# Substitutions in a minibinder against an Activator of Hsp90 ATPase homologue

The target is the Activator of Hsp90 ATPase homologue 1/2-like C-terminal domain-containing protein from Actinomycetes.

Target sequence: MTGSIEQGASRIQGSTHILHFLVRLPRPMESVWPAISTPEGLAGWFTAVDVLEPRLGGAVTLRELGSGQVTAWDVDRVAEYTVEGGGRIRFHLERDGVEGSALRFTHEFQGEQESEERWRTRFERLIEYLEGSNKPA

Starting binder: MDVFENLEEAYEYLREEYREFLEENPGLSQQEARRRFYDEQEELAKEAIEEGKESGEITSKDEEFELDWIWLDGYFEAVQEIEEEEAQ

The predicted pose of the binder on its target:
């Protein structure tokens, strides 16, 4: 099964934008989790990470988005990063059948600094990253 | 439970439900409380959406998709608010 990107809803409430994506991945949640929860994983497809303390309230610095705190942390399920300038970025994994997972993504931000097109490109890179990182030795 | 029409409605309802959940389940770690509350609320939200589809109130995949996200975003806002209150 090949990963696929489904576009969600885009909402605007005042100056706040909310982008949603559903990404279906041919890997179980536990296999995907490192890609959204570690500096090495995030740097492989999304952004370089200068600081990540893997716990609720931990410090996080996403190099091109800003610094802030981990605002949700549930191993194998949820990683949420709330950073100054970059907004709130949530990766939420759910089981999708026997061998897959669904990544429910939310990005809440101010202004017009992000777009559906940019996130679609990042998720295409995530799918490629996961294909390359799970090669058996 | 009813399908939430917007984020504010979901947030207001779910934060009161989470507060009650914590009172009824003392001693859980934050991670376990979130995990159990999520599982309960997901089941209720999915049931509400299915009922709306059966009644004809929900007629498209795009509508179903948005409603599913409204409760999810409301859930995360609600649990964070209550946990911040508990930490004060």
């Amino acid at each position: 099964m090949t990963g696929s990107i489904e576009q969600g809803a885009s909402r605007i409430q005042g100056s706040t934008h909310i982008l949603h994506f559903l990404v279906r991945l041919p890997r179980p949640m536990e296999s995907v989790w490192p890609a959204i929860s570690t500096p090495e994983g995030l740097a492989g497809w999304f952004t370089a990470v200068d600081v990540l303390e893997p716990r609720l309230g931990g410090a996080v610095t996403l190099r091109e988005l800003g610094s802030g705190q981990v605002t949700a942390w549930d191993v194998d399920r949820v990683a949420e990063y709330t950073v100054e300038g970059g907004g709130r970025i949530r990766f939420h994994l759910e089981r999708d059948g026997v061998e897959g997972s669904a990544l429910r993504f939310t990005h809440e931000f101010q202004g017009e600094q992000e777009s559906e097109e940019r996130w679609r490109t990042r998720f295409e890179r995530l799918i490629e990253y996961l294909e390359g990182s799970n090669k058996p030795a | 439970m009813d399908v939430f029409e917007n984020l504010e409605e979901a947030y207001e309802y779910l934060r009161e439900e989470y507060r009650e959940f914590l009172e009824e389940n003392p001693g859980l770690s934050q991670q376990e409380a979130r995990r159990r509350f999520y599982d309960e609320q997901e089941e209720l939200a999915k049931e509400a959406i299915e009922e709306g589809k059966e009644s004809g109130e929900i007629t498209s995949k795009d509508e179903e998709f948005e409603l599913d996200w409204i409760w999810l975003d409301g859930y995360f806002e609600a649990v964070q608010e209550i946990e911040e209150e508990e930490a004060q």

Every structure and binding effect here is computed rather than measured.

## Phe76 to Trp

Binder Phe76, in helix 3, rests against target Val78, Arg90 and His92. The Trp variant is predicted to bind about equally well.

Trp adds contact with target Ala72 and a hydrogen bond to target His92, but salt bridges to target Arg88 and Arg90 disappear, perhaps cancelling the gain. The starting design remains the incumbent, the best so far.

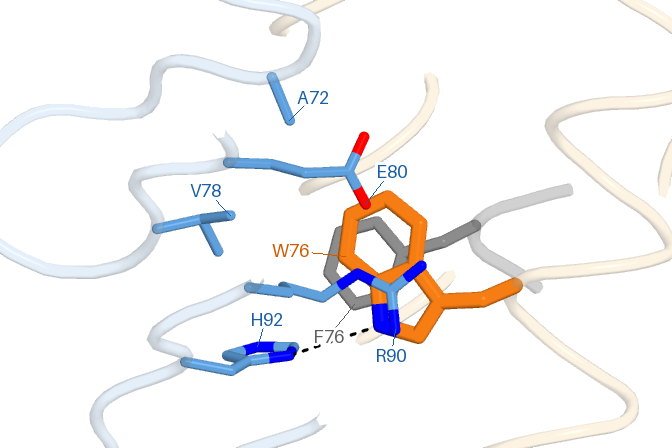
Phe76 to Trp near target Val78, Arg90 and His92, with the old side chain gray, the new orange and target residues blue. Each close-up shows one of several predicted models, with close polar atoms joined by dashes; the discussion ignores those that don't recur across predictions.

## Glu8 to Leu, Arg34 to Tyr, Lys46 to Met, Phe76 to Asp

Besides Phe76, this replaces binder Glu8 (no steady contact), Arg34 (grazing target Thr71 and Ala72) and Lys46 (near target Arg104). Think of the set as a large downgrade to predicted binding.

No reliable pose emerges. Trading a packed ring for a short carboxylate is the likeliest cause, though it is not isolated.

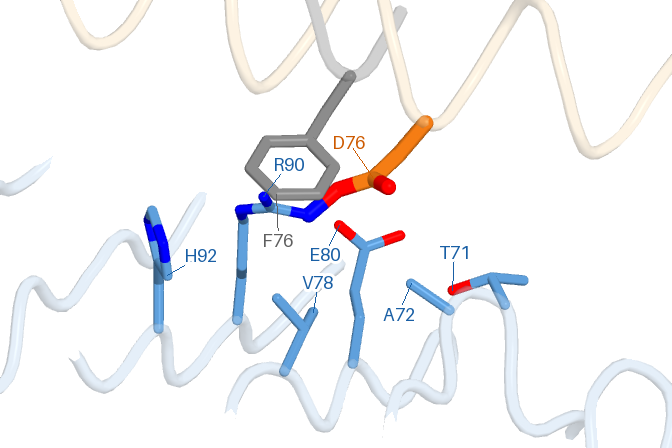
Phe76 to Asp near target Val78, Arg90 and His92.

## Arg35 to Tyr

Binder Arg35, in helix 2, forms a salt bridge with target Asp74 and lies against target Arg77. The prediction for Tyr here: unfavorable.

The ring touches both residues but cannot pair charges. Losing the bridge probably outweighs any relief from separating two arginines.

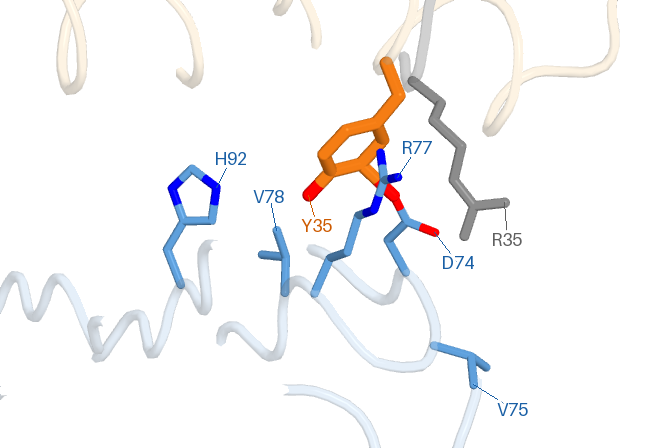
Arg35 to Tyr near target Asp74 and Arg77.

## Tyr38 to Arg, Phe65 to Val, Asp68 to Thr, Asp73 to Tyr

Binder Tyr38 contacts target His92 and Glu94, Phe65 covers target Gln7 and Leu22, and Asp68 pairs with target Arg104. Binder Asp73 hydrogen-bonds to target His20 and Thr106 and pairs with target Arg90. Owing to these substitutions, the modelled complex weakens sharply.

Its geometry is uncertain. Two carboxylates and two packed rings go at once, so the blame may be shared.

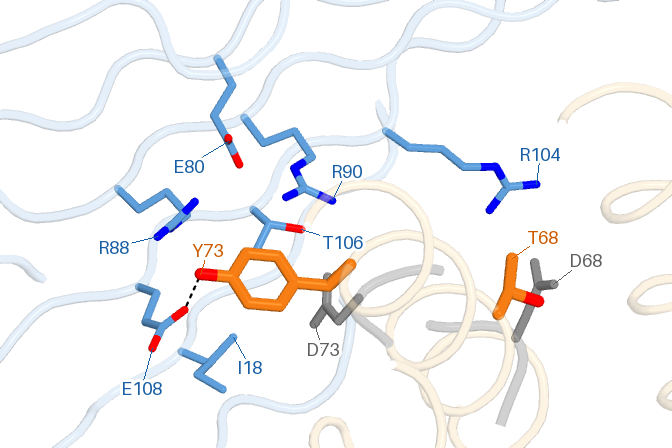
Asp73 to Tyr and Asp68 to Thr near target Arg90, Arg104 and Thr106.

## Gln30 to Asn, Asp39 to His, Glu42 to Gln, Leu72 to Pro

In binder helix 2, Gln30 touches target Leu56, Asp39 pairs with target Arg77, and Glu42 sits near target Glu94. Binder Leu72 lies against target His92 and Arg104. Swap in these four and the binder is predicted to end up far weaker.

It has no dependable placement. Proline is the natural suspect, since it lacks the backbone NH that helix 3 would use for hydrogen bonding.

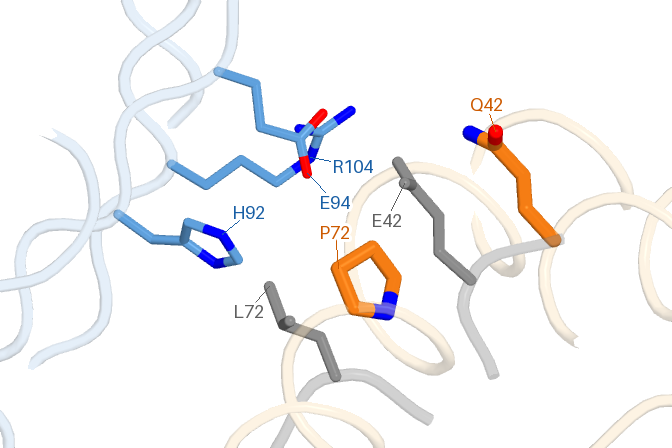
Leu72 to Pro and Glu42 to Gln near target His92, Glu94 and Arg104.

## Asp39 to Glu

This lengthens the binder acid paired with target Arg77. The Glu variant is expected to bind about equally well, so the incumbent stays.

Glu only brushes target Arg77, and binder Arg35 stops packing against that residue. The salt bridge seems dispensable.

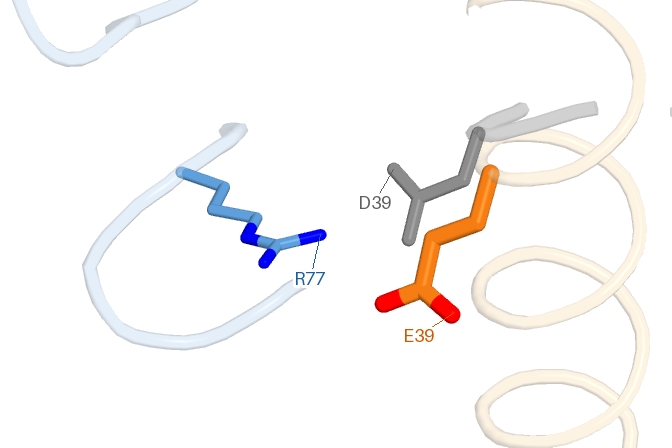
Asp39 to Glu beside target Arg77.

## Glu8 to Gln, Glu42 to Met, Glu66 to Asp, Gln80 to Asn

Binder Glu8 and Glu66 lack steady contacts, Glu42 neighbors target Glu94, and Gln80 hydrogen-bonds to target Glu80 and Arg88. Consider this set a downgrade to computed binding.

Binder Met42, Asp66 and Asn80 only skim the target, although Trp69 gains contact with target Phe105. Asn may be too short to keep the hydrogen bonds.

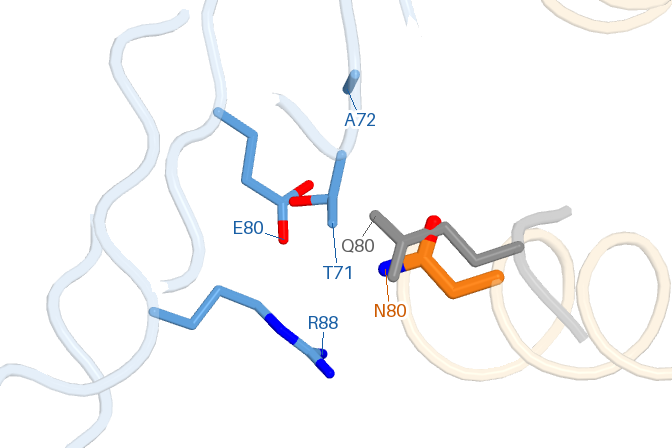
Gln80 to Asn near target Thr71, Glu80 and Arg88.

## Leu7 to Asp, Tyr38 to Ser, Lys46 to His, Glu83 to Ile

Binder Leu7 grazes target Arg11 and Gln13, Tyr38 engages target His92 and Glu94, Lys46 neighbors target Arg104, and Glu83 has no steady partner. The predicted effect on binding: unfavorable.

The pose is unresolved. Losing the Tyr38 ring could matter, as could putting a charge in place of Leu7 in helix 1.

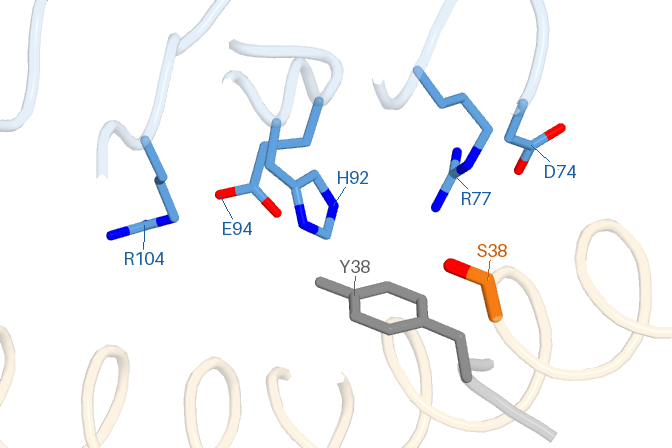
Tyr38 to Ser near target His92 and Glu94.

## Tyr38 to Ile, Asp68 to Met, Asp73 to Ile, Glu83 to Val

Binder Tyr38, Asp68 and Asp73 have polar links to target Glu94, Arg104 and Arg90 respectively, while Glu83 has none. With these substitutions, the predicted complex weakens greatly.

No trustworthy arrangement appears, plausibly because hydrophobic side chains cannot replace hydrogen bonds and salt bridges on this charged sheet.

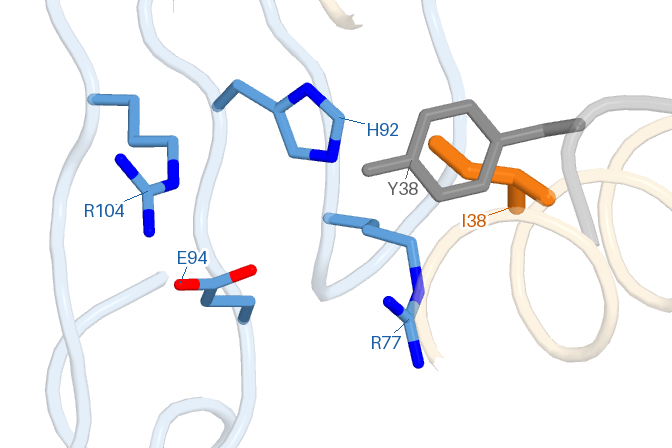
Tyr38 to Ile near target His92 and Glu94.

## Gln31 to Met, Asp39 to Leu, Asp68 to Glu, Glu77 to Asn

Binder Gln31 brushes target Asp74 and Val75, while Asp39, Asp68 and Glu77 pair with target Arg77, Arg104 and Arg88 respectively. Make these swaps and you get a much weaker predicted binder.

Its placement is unclear. Removing two acids and lengthening a third may disturb too many arginine pairings.

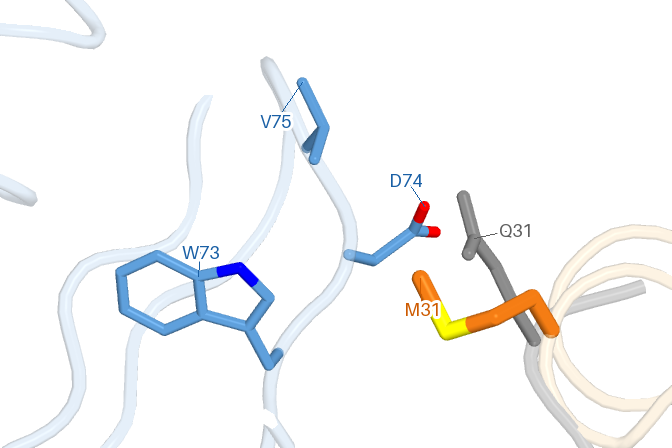
Gln31 to Met, overlaid on the incumbent's pose, near target Trp73, Asp74 and Val75.

## Glu42 to Met, Phe65 to Tyr, Glu66 to Ala, Phe76 to Asp

Binder Glu42 neighbors target Glu94, and Glu66 has no steady partner. Binder Phe65 and Phe76 cover patches around target Leu22 and Val78. This variant is predicted to bind far worse.

There is no reliable pose to inspect. Both variants carrying Asp76 fare badly, which suggests, without proving, that the position needs its ring.

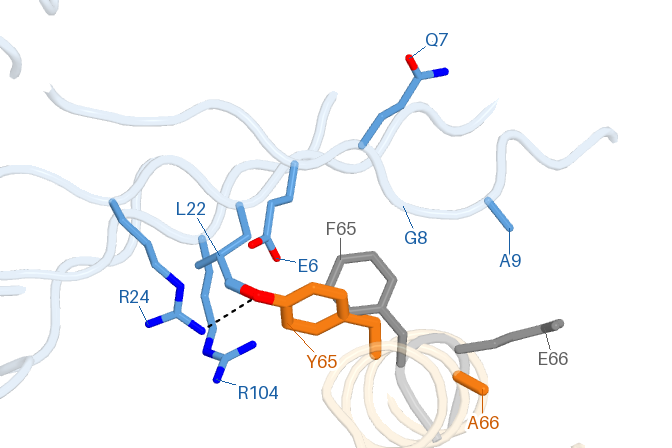
Phe65 to Tyr and Glu66 to Ala near target Gln7, Ala9 and Leu22.

## Arg34 to Phe, Phe65 to Met, Glu66 to Gln, Trp69 to Val

Binder Arg34 and Glu66 make little contact, whereas Phe65 lies on target Gln7 and Leu22, and Trp69 on target His20. Think of this as a major downgrade in modelled binding.

The binding mode is uncertain. Removing rings from adjacent turns of helix 3 probably leaves too little packing surface.

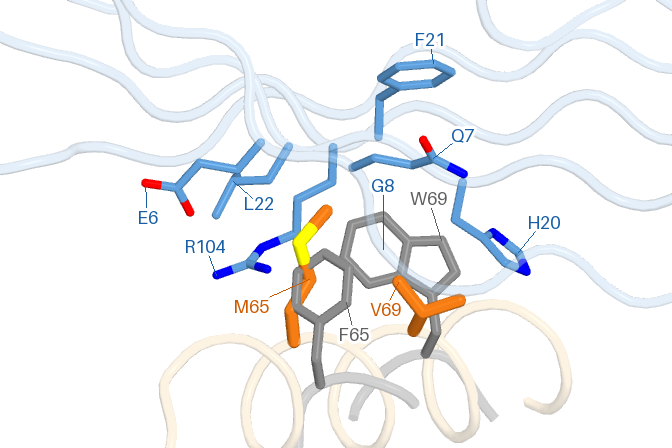
Phe65 to Met and Trp69 to Val near target Gln7, His20 and Leu22.

## Glu66 to Trp

Binder Glu66, in helix 3, holds no steady target contact. The computed verdict on Trp: strongly unfavorable.

No convincing pose results, and the incumbent's contacts do not explain why. Bulk or lost charge near target Arg11 is only a guess.

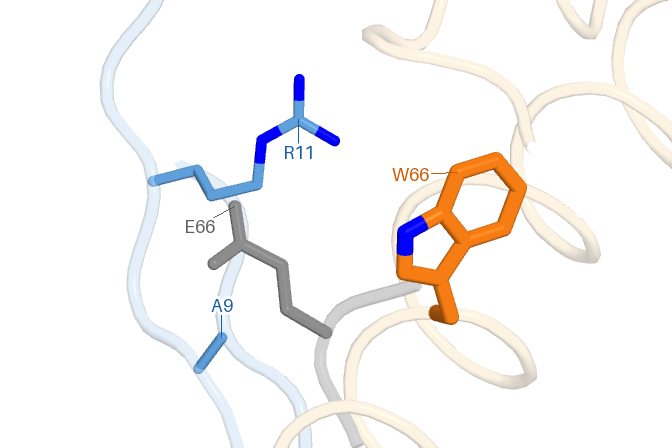
Glu66 to Trp, overlaid on the incumbent's pose, near target Ala9 and Arg11.

## Trp69 to Ile

Binder Trp69 leans on target His20. Owing to Ile alone, the modelled complex weakens severely.

The binder cannot be placed with confidence. Hydrophobicity seems insufficient here, perhaps because a branched side chain offers no flat face to the histidine.

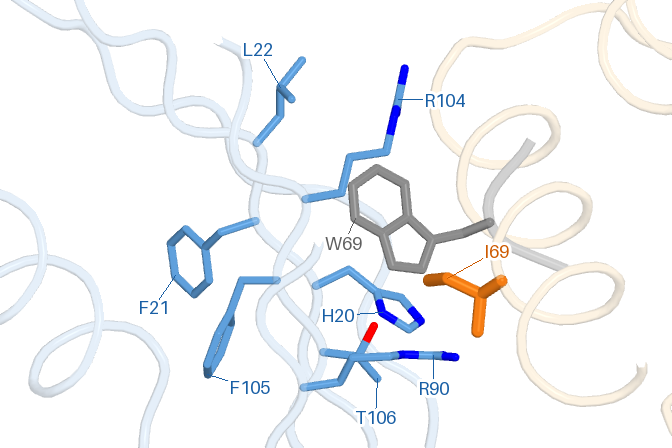
Trp69 to Ile near target His20, Phe21 and Phe105.

## Asp39 to Glu, Phe65 to Leu, Leu72 to Phe, Asp73 to Ile

Binder Asp39 pairs with target Arg77, Phe65 and Leu72 pack around target Leu22 and His92, and Asp73 links target His20, Arg90 and Thr106. Swap these four and expected binding ends up far weaker.

The pose is again doubtful. Glu39 is neutral alone, so suspicion falls on the others, especially the lost Asp73 network.

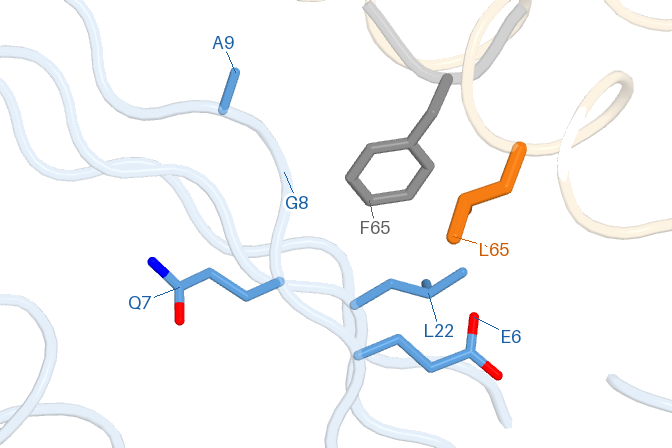
Phe65 to Leu near target Gln7 and Leu22.

## Trp69 to Phe

This replaces the binder's indole on target His20 with a single ring. The Phe variant is predicted to bind far better and becomes the incumbent.

Phe keeps target His20 and adds target Phe21, Arg104 and Phe105, while binder Phe76 reaches target Ala72. A compact aromatic probably seats closer to the sheet than Trp while keeping the flat face that Ile and Val lack.

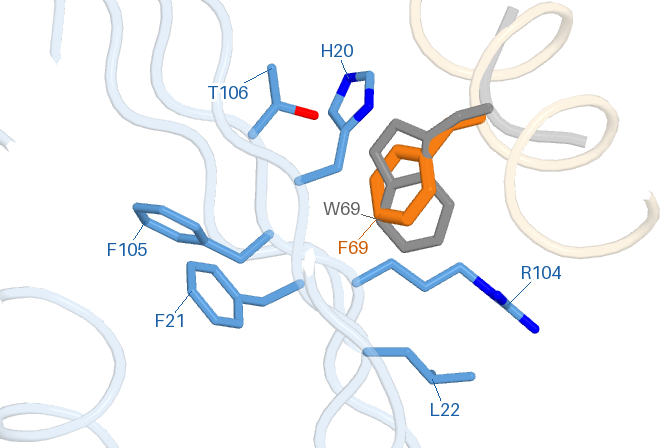
Trp69 to Phe near target His20, Phe21, Arg104 and Phe105.

## Arg34 to Leu, Asp39 to Gln, Asp68 to Asn, Gln80 to Arg

In the Phe69 incumbent, Arg34 hydrogen-bonds to the backbone of target Thr71, Asp39 and Asp68 pair with target Arg77 and Arg104, and Gln80 hydrogen-bonds to target Glu80 and Arg88. Think of this set as an upgrade to predicted binding. All four substitutions are kept.

Binder Arg80 forms a salt bridge with target Glu80 and lies against target Thr71 and Arg88, despite the nearby positive charges of target Arg88 and Arg90. Binder Asn68 rests on target Arg104, Leu34 grazes target Leu56, and Gln39 has no steady contact. Target Arg77 now pairs with binder Glu42 and touches binder Tyr38. The new bridges may more than repay those lost, but no single substitution can take the credit.

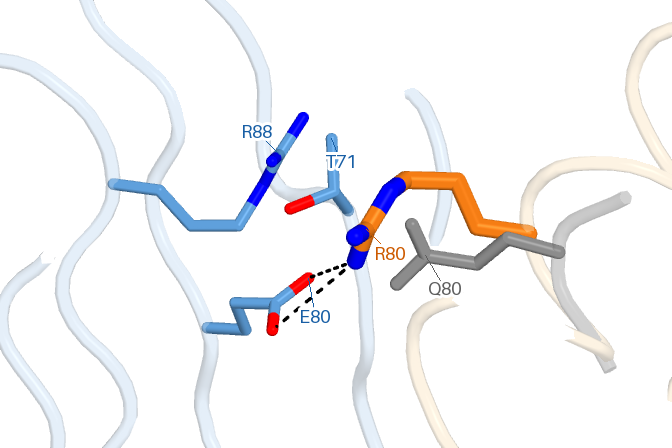
Gln80 to Arg near target Thr71, Glu80 and Arg88.

## What this target wants from a binder

The best design combines Trp69 to Phe with Arg34 to Leu, Asp39 to Gln, Asp68 to Asn and Gln80 to Arg. It is predicted to bind far better than the start, with a confidently modelled interface.

Final binder: MDVFENLEEAYEYLREEYREFLEENPGLSQQEALRRFYQEQEELAKEAIEEGKESGEITSKDEEFELNFIWLDGYFEAVREIEEEEAQ

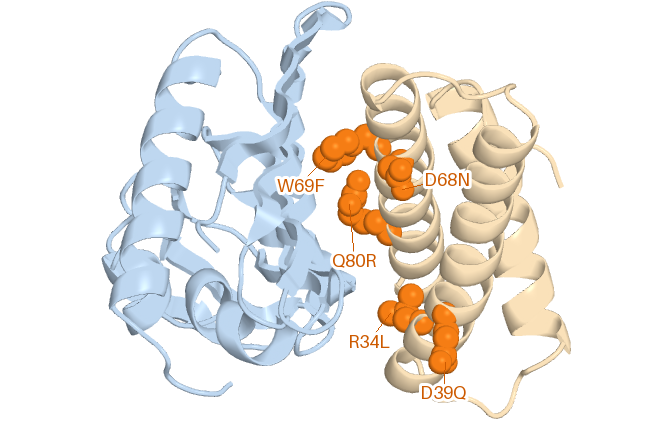
The final complex, with the target pale blue, the binder pale orange and substituted side chains as orange spheres.

The predictions favor a helix that lays Phe65, Phe69, Leu72 and Phe76 across the target's strands. The evidence is clearest at binder position 69, where Phe far outperforms Trp and Ile does far worse. Position 76 accepts either Phe or Trp.

Around that stripe, they favor binder Asp73 for target His20, Arg90 and Thr106, binder Tyr38 against target His92, and a long polar side chain at position 80 to reach target Glu80. These preferences, like those at 65 and 72, rest on combined substitutions. The acids at binder positions 39 and 68 are replaceable, at least in the final combination.

The predictions disfavor Ile69, Trp66 and Tyr35 in the binder individually. Less directly, they argue against Asp76, Pro72 and hydrophobic replacements for Asp73.